Side-chain swaps in a minibinder against an IS66 transposase protein

The target was a bacterial protein containing the IS66 transposase central domain, and the sequence used may cover only that domain. Its binding site was largely helical, with nonpolar side chains set among charged ones.

Target sequence: MFCNCILHGRRMFVEVVDDFPDQCRFVVESVRDVYRVDAQAKEQKLSDAARLALHQEQSRPVIDRLHTWMKEQFEQRKVEPNSGLGQAITYMLKRWEPLTRFLEVPGAPLDNNICEQALKMAVLHRKNSMSYKTLNGARVGDIYMSLIHTCELNRVNPFEYLLALQEHSQDVGKDPTRWLPWNYTEVLASADTG

Starting minibinder, 83 residues: SEEMREEIKKAAELVGFLVAANKAELAELKKFHENVEFLMKEAGMSEESSAEIRAEMRKQLAEQKSKLSASQALYDFLLEMLQ

The two are predicted to dock like this:
């Protein structure tokens, strides 16, 4: 019979959680670090030459890492080129020379329009976790509490029911209406009888 | 009944992982939003440009808090079943 799926159920819950948050965080933190360097130069009232030297020392490694990382997102197929995040990366790569003039030319400003574009895309794409939105925490909790209560009303062991849902998570996702407290044993019986 | 209690303990452990994951994501989301606020200020973004981003950030935060609350309620319920 079907006994052994805590690891399977754990994988179902964990694997739904993480859509693009790491990529959006990395972009925002990289841009944040460059702006922090510029804020330091402003606070210290550095000359244009000293500001350039500070950015070459502290911002260039960040910018080089960001450049490499952006290319890797396409090369390693972590981001689809036609996605919103992929289009944002492409936009920044196409404009890399003007984006990095502050590392070459004394007094050249940071490009604030590119920062605004990067923020809009990063915030939007962190929102773009569609598979997790259908099972978000509020909805998941409401579903489980309703299912437990329904199990009790139907004299179904809520415990065995929850384990069955975890064990058969892919099938549950395909057709949830066959996995209600009063009918899920029919699915299990079909699999068991030839 | 002893077998039933053992299975409830295993389910509680699984939901406990979900609670921990939701707490960790809430903390990361707050850090992400703080960095976005810093950049909106440093880039001199207008109130109009910032308003759309802030509205989305508030929505994201509310959704994650709701996930944590729901998973916590389920965890607490499973622990009560063990009483």
């Amino acid at each position: 019979m079907f006994c052994n799926c805590i690891l399977h159920g754990r994988r179902m819950f964990v694997e739904v959680v993480d859509d693009f948050p790491d990529q959006c965080r990395f972009v925002v933190e990289s841009v944040r670090d460059v702006y922090r360097v510029d804020a330091q130069a402003k606070e210290q009232k550095l000359s244009d030459a000293a500001r350039l030297a500070l950015h070459q020392e502290q911002s260039r490694p960040v910018i080089d890492r960001l450049h490499t990382w952006m290319k890797e997102q396409f090369e390693q197929r972590k981001v689809e080129p036609n996605s919103g995040l992929g289009q944002a990366i492409t936009y920044m790569l196409k404009r890399w020379e003007p984006l990095t003039r502050f590392l070459e030319v004394p007094g050249a400003p940071l490009d604030n329009n590119i920062c605004e574009q990067a923020l809009k895309m990063a915030v939007l794409h962190r929102k773009n976790s569609m598979s997790y939105k259908t099972l978000n925490g509020a909805r998941v909790g409401d579903i489980y509490m309703s299912l437990i209560h329904t199990c009790e009303l139907n004299r179904v062991n809520p415990f065995e029911y929850l384990l069955a849902l975890q064990e058969h998570s892919q099938d549950v996702g395909k057709d949830p209406t066959r996995w209600l407290p009063w009918n899920y044993t029919e699915v299990l019986a079909s699999a068991d009888t030839g | 009944s002893e077998e039933m209690r053992e299975e409830i303990k295993k389910a509680a452990e699984l939901v406990g992982f979900l609670v921990a994951a939701n707490k960790a994501e809430l903390a990361e989301l707050k850090k992400f939003h703080e960095n976005v606020e810093f950049l909106m200020k440093e880039a001199g973004m207008s109130e109009e440009s910032s308003a759309e981003i802030r509205a989305e950030m508030r929505k994201q935060l509310a959704e994650q808090k709701s996930k944590l609350s729901a998973s916590q309620a389920l965890y607490d319920f499973l622990l009560e079943m063990l009483q």

At the start, Phe32, Val36 and Leu39 on the binder's first helix covered a patch around target Val28, Leu119 and Val123, with Ile53 joining from the second helix. Each step was compared with the best design so far, called the reference, and swaps were carried forward only where stated. All structures and binding effects came from computation, not measurement.

1. K10A in the binder was predicted to leave binding about as it was. Neither lysine nor alanine at this first-helix position kept a steady contact with the target. The salt bridge from binder Glu25 to target Arg126 disappeared, at no evident cost.

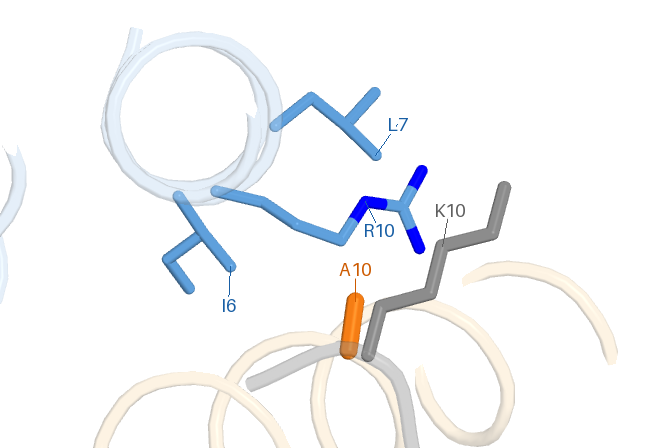
K10A near target Ile6, Leu7 and Arg10, with the old side chain in gray, the new one in orange and target residues in blue. In every panel, a dashed line is a polar contact in that particular model; some don't hold up in repeat predictions, and the text doesn't count them.

2. Following A43Y, the modelled complex was far less stable. Binder Ala43, at the end of the first helix, had rested against target Asn112 and Cys115. The variant could not be placed reliably, so crowding by the large aromatic ring was a plausible but unseen cause.

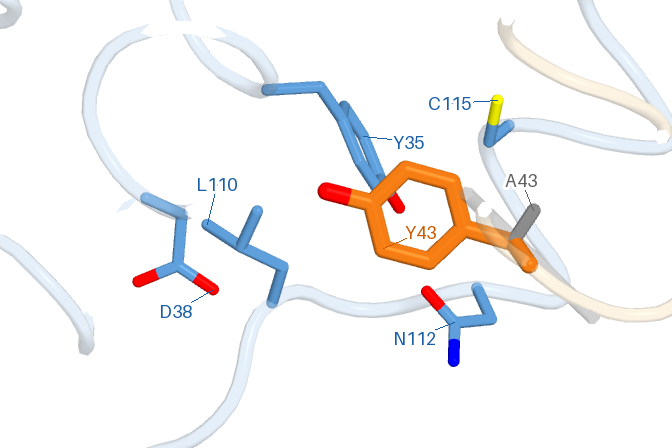
A43Y beside target Tyr35, Asn112 and Cys115.

3. The N35F variant was expected to leave the binder far less able to bind. Binder Asn35 had lain against target Arg32 and hydrogen-bonded to it. Phenylalanine cannot make that bond and needs more room, either of which might explain why no dependable binding arrangement emerged.

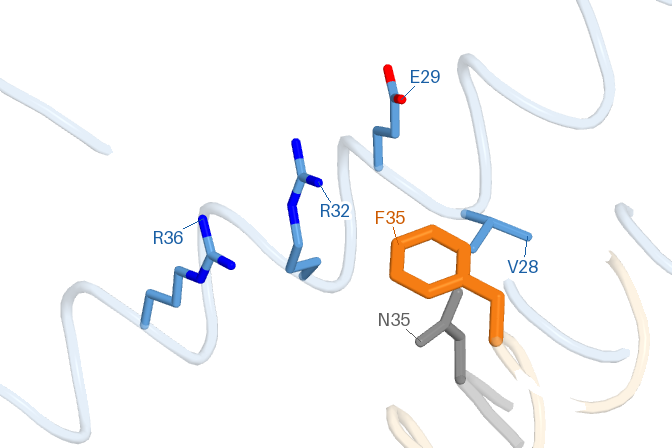
N35F with target Val28, Glu29, Arg32 and Arg36.

4. Carrying L18M/L39M, the binder was greatly impaired in predicted binding. Its Leu18 had only grazed target Tyr132, whereas its Leu39 had sat among target Val31, Arg32, Tyr35, Cys115 and Leu119. The longer, more flexible methionine may have fitted that pocket poorly, but the variant's placement was uncertain and neither swap was tested alone.

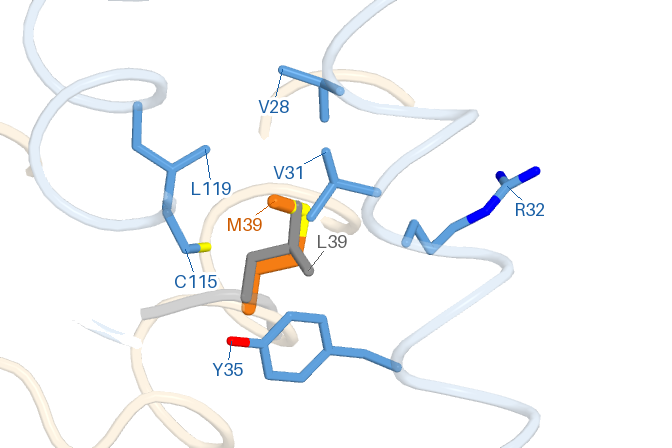
L39M among target Val31, Arg32, Tyr35, Cys115 and Leu119.

5. In the F32L variant, computed recognition of the target was poorer than in the reference. The ring of binder Phe32 had spanned target Cys24, Arg25 and Val28 on one side and Ala122, Val123 and Arg126 on the other. Leucine reached only Val28, apparently being too small to bridge the gap. The binder shifted, bringing its Met45 onto target Leu119 while its Val36 left target Val28 and its Ile53 left target Lys120.

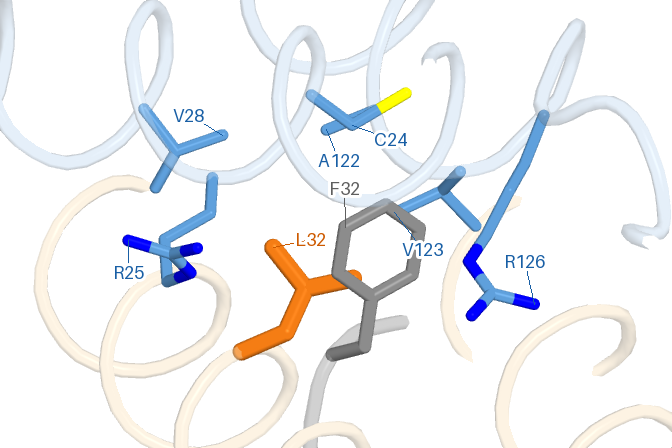
F32L amid target Cys24, Arg25, Val28, Ala122, Val123 and Arg126.

6. M40V/K67W, when placed in the reference, left predicted binding roughly where it was. Binder position 40 skimmed target Leu119 with either side chain. On the second helix, Lys67 had leaned on target Tyr132, but tryptophan found no lasting partner. The binder moved and its Ser49 lost a hydrogen bond to target Glu116, suggesting that neither lost contact was essential.

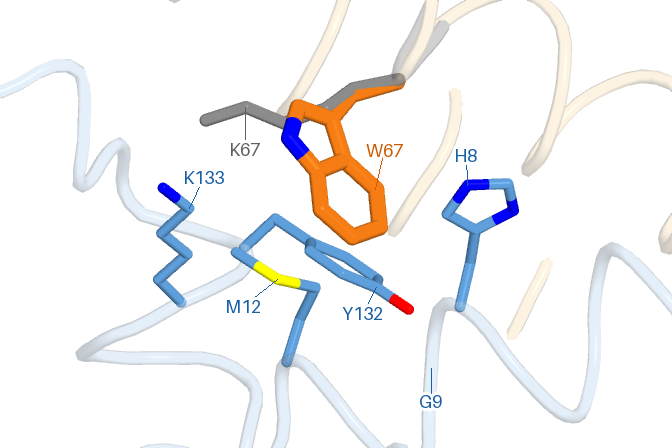
K67W near target His8, Met12, Tyr132 and Lys133.

7. E56Y/A70V in the binder made little difference to computed binding. Its Glu56 had lain against target Val123, and tyrosine met neighbouring Leu124 instead, perhaps an even trade of nonpolar contact. Binder position 70, further along the second helix, had no consistent contact before or after.

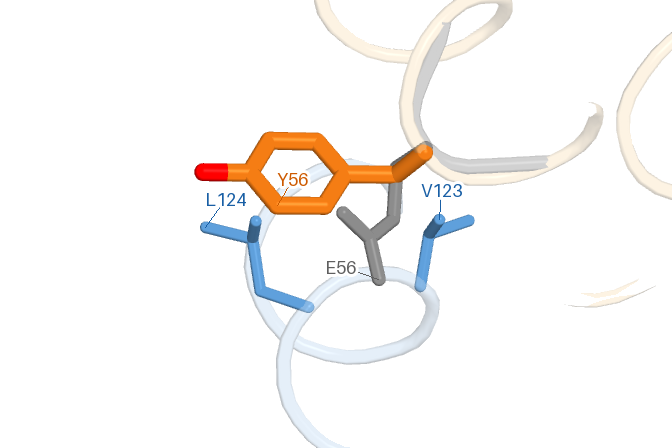
E56Y beside target Val123 and Leu124.

8. Following E25R, the complex was predicted to be about equally stable. Reversing the charge removed the salt bridge from binder Glu25 to target Arg126, and the new arginine had no regular partner. Binder Ser49 gained a hydrogen bond to target Lys120, so the bridge may have been either minor or compensated.

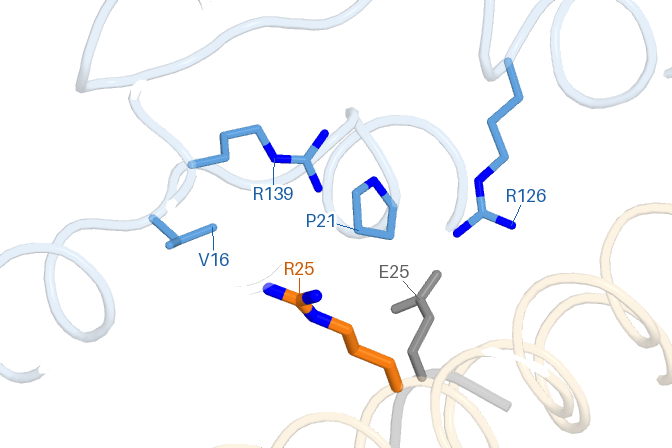
E25R with target Val16, Pro21, Arg126 and Arg139.

9. The K67M variant was expected to bind about as well as the reference. Methionine, similarly long but uncharged, gave up the lysine's packing against target Tyr132 and only brushed target Asn128. As in step 6, the Tyr132 contact seemed dispensable.

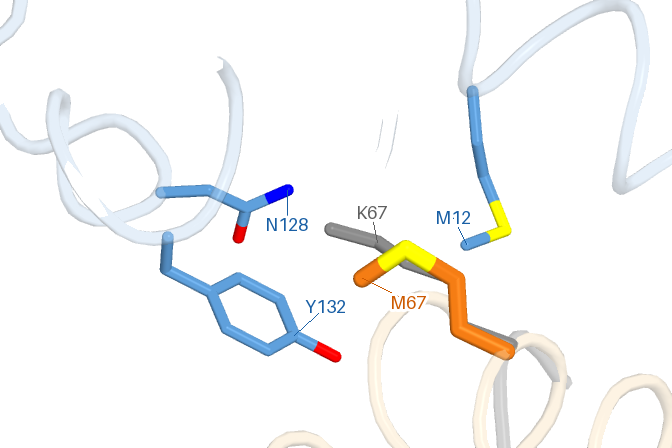
K67M near target Met12, Asn128 and Tyr132.

10. Carrying L14Y/L39R, the binder was severely impaired in modelled binding. Its Leu14 had made no steady contact, while its Leu39 had occupied the pocket lined by target Val31, Tyr35 and Leu119. Forcing a long, positive side chain into that space, beside target Arg32, was a likely problem. No trustworthy structure was obtained, however, and the swaps' effects could not be separated.

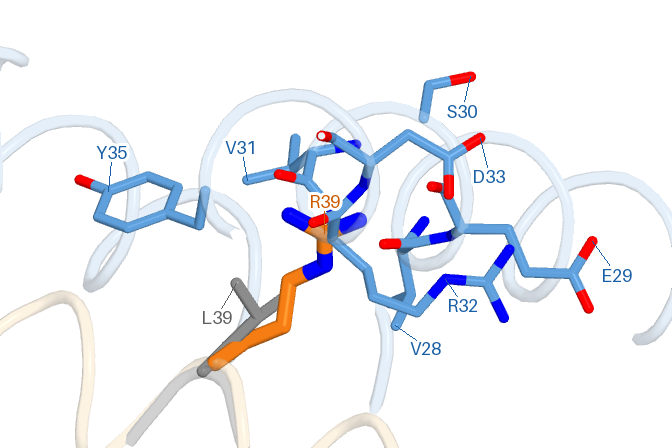
L39R alongside target Val28, Val31, Arg32 and Tyr35.

11. In the L39S/K67L variant, predicted recognition was about equal to that of the reference. Binder Ser39 kept only target Leu119 of the leucine's packing partners, but hydrogen-bonded to the backbone of target Arg32. Binder Leu67 lay against target His8 and Met12 instead of Tyr132. Binder Leu18 also reached target Asn136, and binder Glu52 formed a salt bridge with target Lys120. These gains may have offset the emptier pocket.

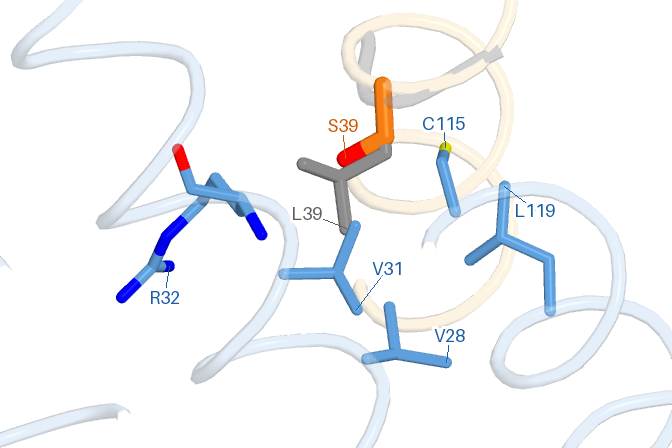
L39S among target Val31, Arg32, Cys115 and Leu119.

12. E7Q/K10A, when placed in the reference, shifted predicted binding very favorably, and the variant became the new reference. Neither original residue had held a steady contact. Even afterwards, binder Gln7 only skimmed target Glu152, Leu153, Asn154 and Trp182, and binder Ala10 just reached target Leu147 and Leu153. The binder settled differently, however, with its Ile8 on target Trp182, its Ala11 on target Pro181 and its Leu14 on target Pro158. Removing the charges probably let this stretch of helix approach a nonpolar surface. Since K10A alone had changed little, E7Q appeared necessary, though whether it was sufficient went untested.

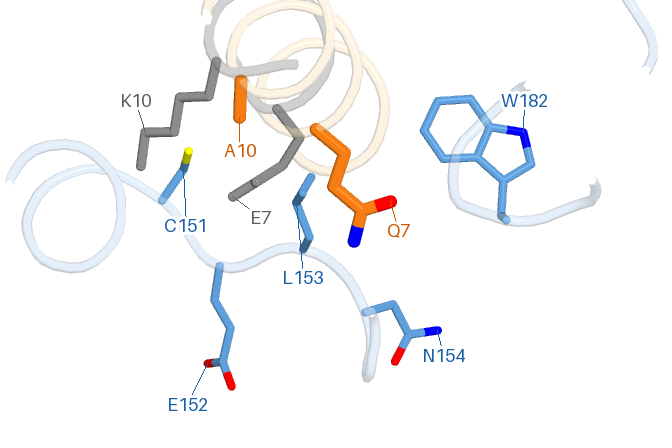
E7Q/K10A near target Glu152, Leu153, Asn154 and Trp182.

13. S66N in the binder left computed binding much as it was. In the new reference, Ser66 on the second helix hydrogen-bonded to target Ser169. Asparagine made only glancing contact with target Ser169 and Gln170, which suggested that the bond had contributed little.

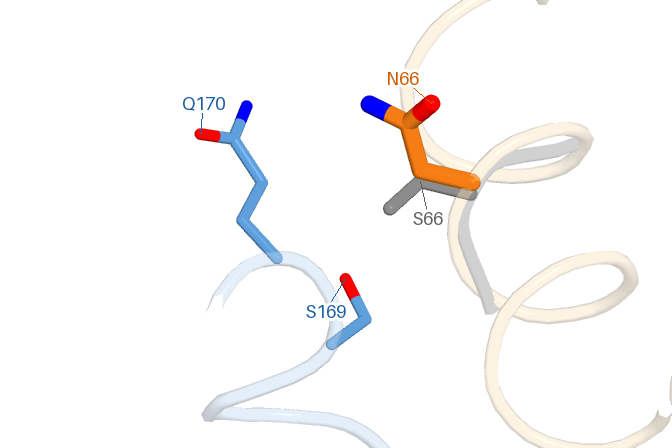
S66N beside target Ser169 and Gln170.

14. Following L14Y, the modelled complex was far less stable. Binder Leu14 had nestled against target Pro158, Tyr161 and Leu162, whereas tyrosine met Ile143, Leu147 and Leu162. The binder shifted, and although its Leu39 gained target Val28, its Ile8, Ala11 and Phe17 lost target Trp182, Pro181 and Val140, respectively. The bulkier ring seemed to pry apart the packing gained in step 12.

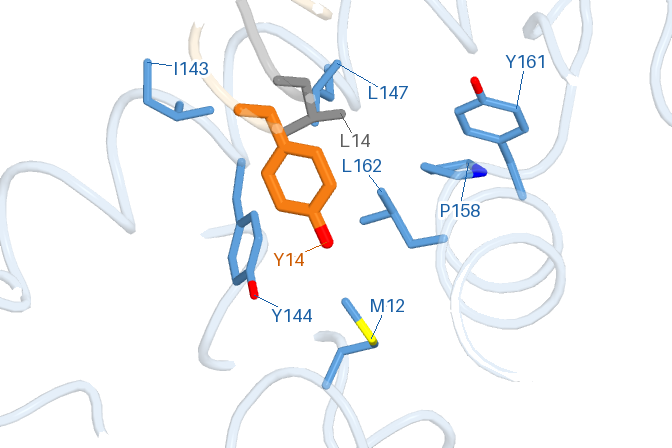
L14Y among target Ile143, Leu147, Pro158, Tyr161 and Leu162.

15. The L18K/E42D variant was predicted to be far less able to bind. Binder Leu18 had rested on target Leu162, Leu165 and Gln166, but lysine lay against target Met145 and formed a salt bridge with target Asp142. Shortening binder Glu42 left it scarcely in reach of target Tyr35. In the altered arrangement, binder Met40 and Met45 gained packing around target Leu119, while binder Ile8, Ala11 and Leu14 lost their step 12 contacts. A charge on a nonpolar patch was the likelier cause, though neither swap was isolated.

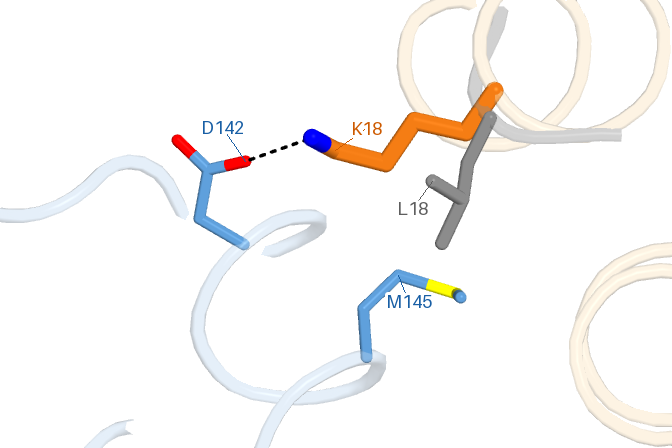
L18K with target Asp142 and Met145.

16. Carrying S66V, the binder was improved in predicted binding and became the new reference. Valine replaced the serine's hydrogen bond to target Ser169 with packing against Ser169 and Gln170. Given that polar asparagine had brought no gain, a compact nonpolar group may have suited this surface because it sheds water more cheaply.

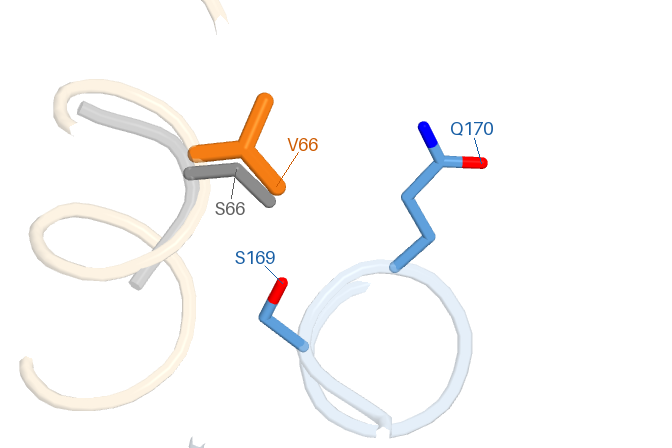
S66V beside target Ser169 and Gln170.

17. In the A43I/E56D variant, computed recognition roughly matched that of the reference. Binder Ile43 lost the alanine's backbone hydrogen bond to target Asn112, but still lay against Asn112 and Cys115 and added target Tyr35 and Glu116. Binder Glu56 had covered target Val123 and Leu124, whereas the shorter aspartate only grazed Val123. Binder Met4 also left target Trp182. Gains and losses may have cancelled, and position 43 evidently had room for more than alanine.

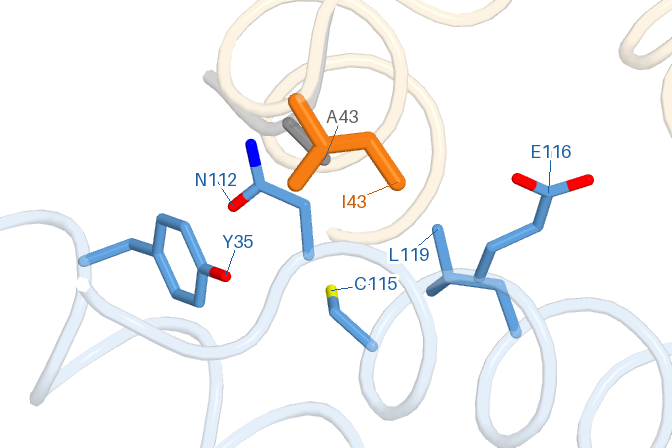
A43I among target Tyr35, Asn112, Cys115 and Glu116.

18. I53L, when placed in the reference, left predicted binding about where it was. Both isomers sat against target Leu119, Lys120 and Val123, so nonpolar bulk appeared to matter more than branching at this second-helix position. Binder Glu25 gained a hydrogen bond to the backbone of target Ser129, without evident benefit.

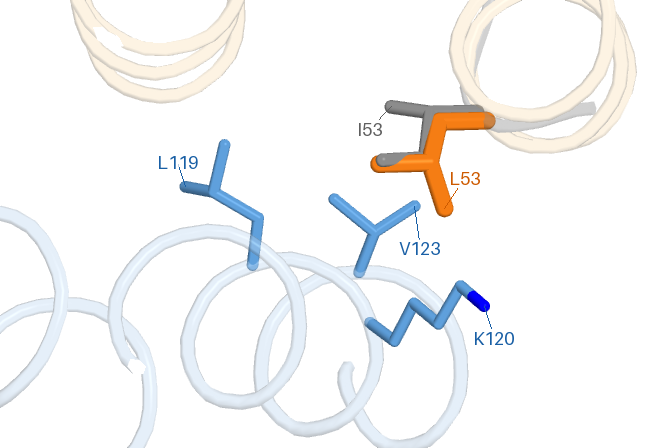
I53L with target Leu119, Lys120 and Val123.

The best design overall came from step 16. It carried E7Q/K10A/S66V and was predicted to bind far better than the start, with a confidently modelled interface.

Final sequence: SEEMREQIKAAAELVGFLVAANKAELAELKKFHENVEFLMKEAGMSEESSAEIRAEMRKQLAEQKVKLSASQALYDFLLEMLQ

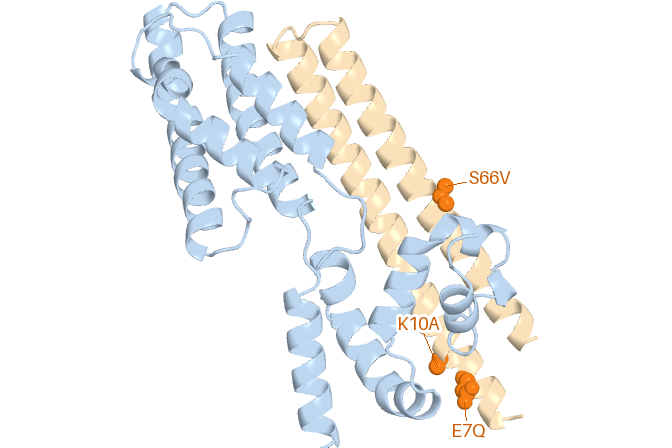
The whole final complex, with the target in pale blue, the binder in pale orange and the side chains changed by E7Q/K10A/S66V as orange spheres.

At the centre of the site, the predictions favored a broad aromatic side chain at binder position 32, spanning target Val28 and Val123. Aliphatic residues at binder positions 36, 39 and 53 surrounded target Leu119, and Asn35 supplied a compact polar partner for target Arg32. Binder position 53 accepted either leucine or isoleucine, and position 39 tolerated serine alongside K67L.

The predictions also favored extending the interface toward target Pro158, Leu162, Pro181 and Trp182. That went with uncharged residues at binder positions 7 and 10 together, and with a nonpolar face formed by Ile8, Ala11, Leu14, Phe17 and Leu18. On the second helix, valine did better than serine at position 66, where asparagine did not. Binder Leu74, Phe77 and Leu78 covered the region from target Val172 to Leu180, although they were never varied. The salt bridge at binder position 25 and the side chain at 67 seemed to matter little, but were swapped only before the rearrangement in step 12.

The changes to avoid, on these predictions, were shrinking binder Phe32 and placing aromatic rings at binder positions 14, 35 or 43. Methionine or a positive charge at binder positions 18 and 39 also looked risky, though that evidence came only from paired swaps.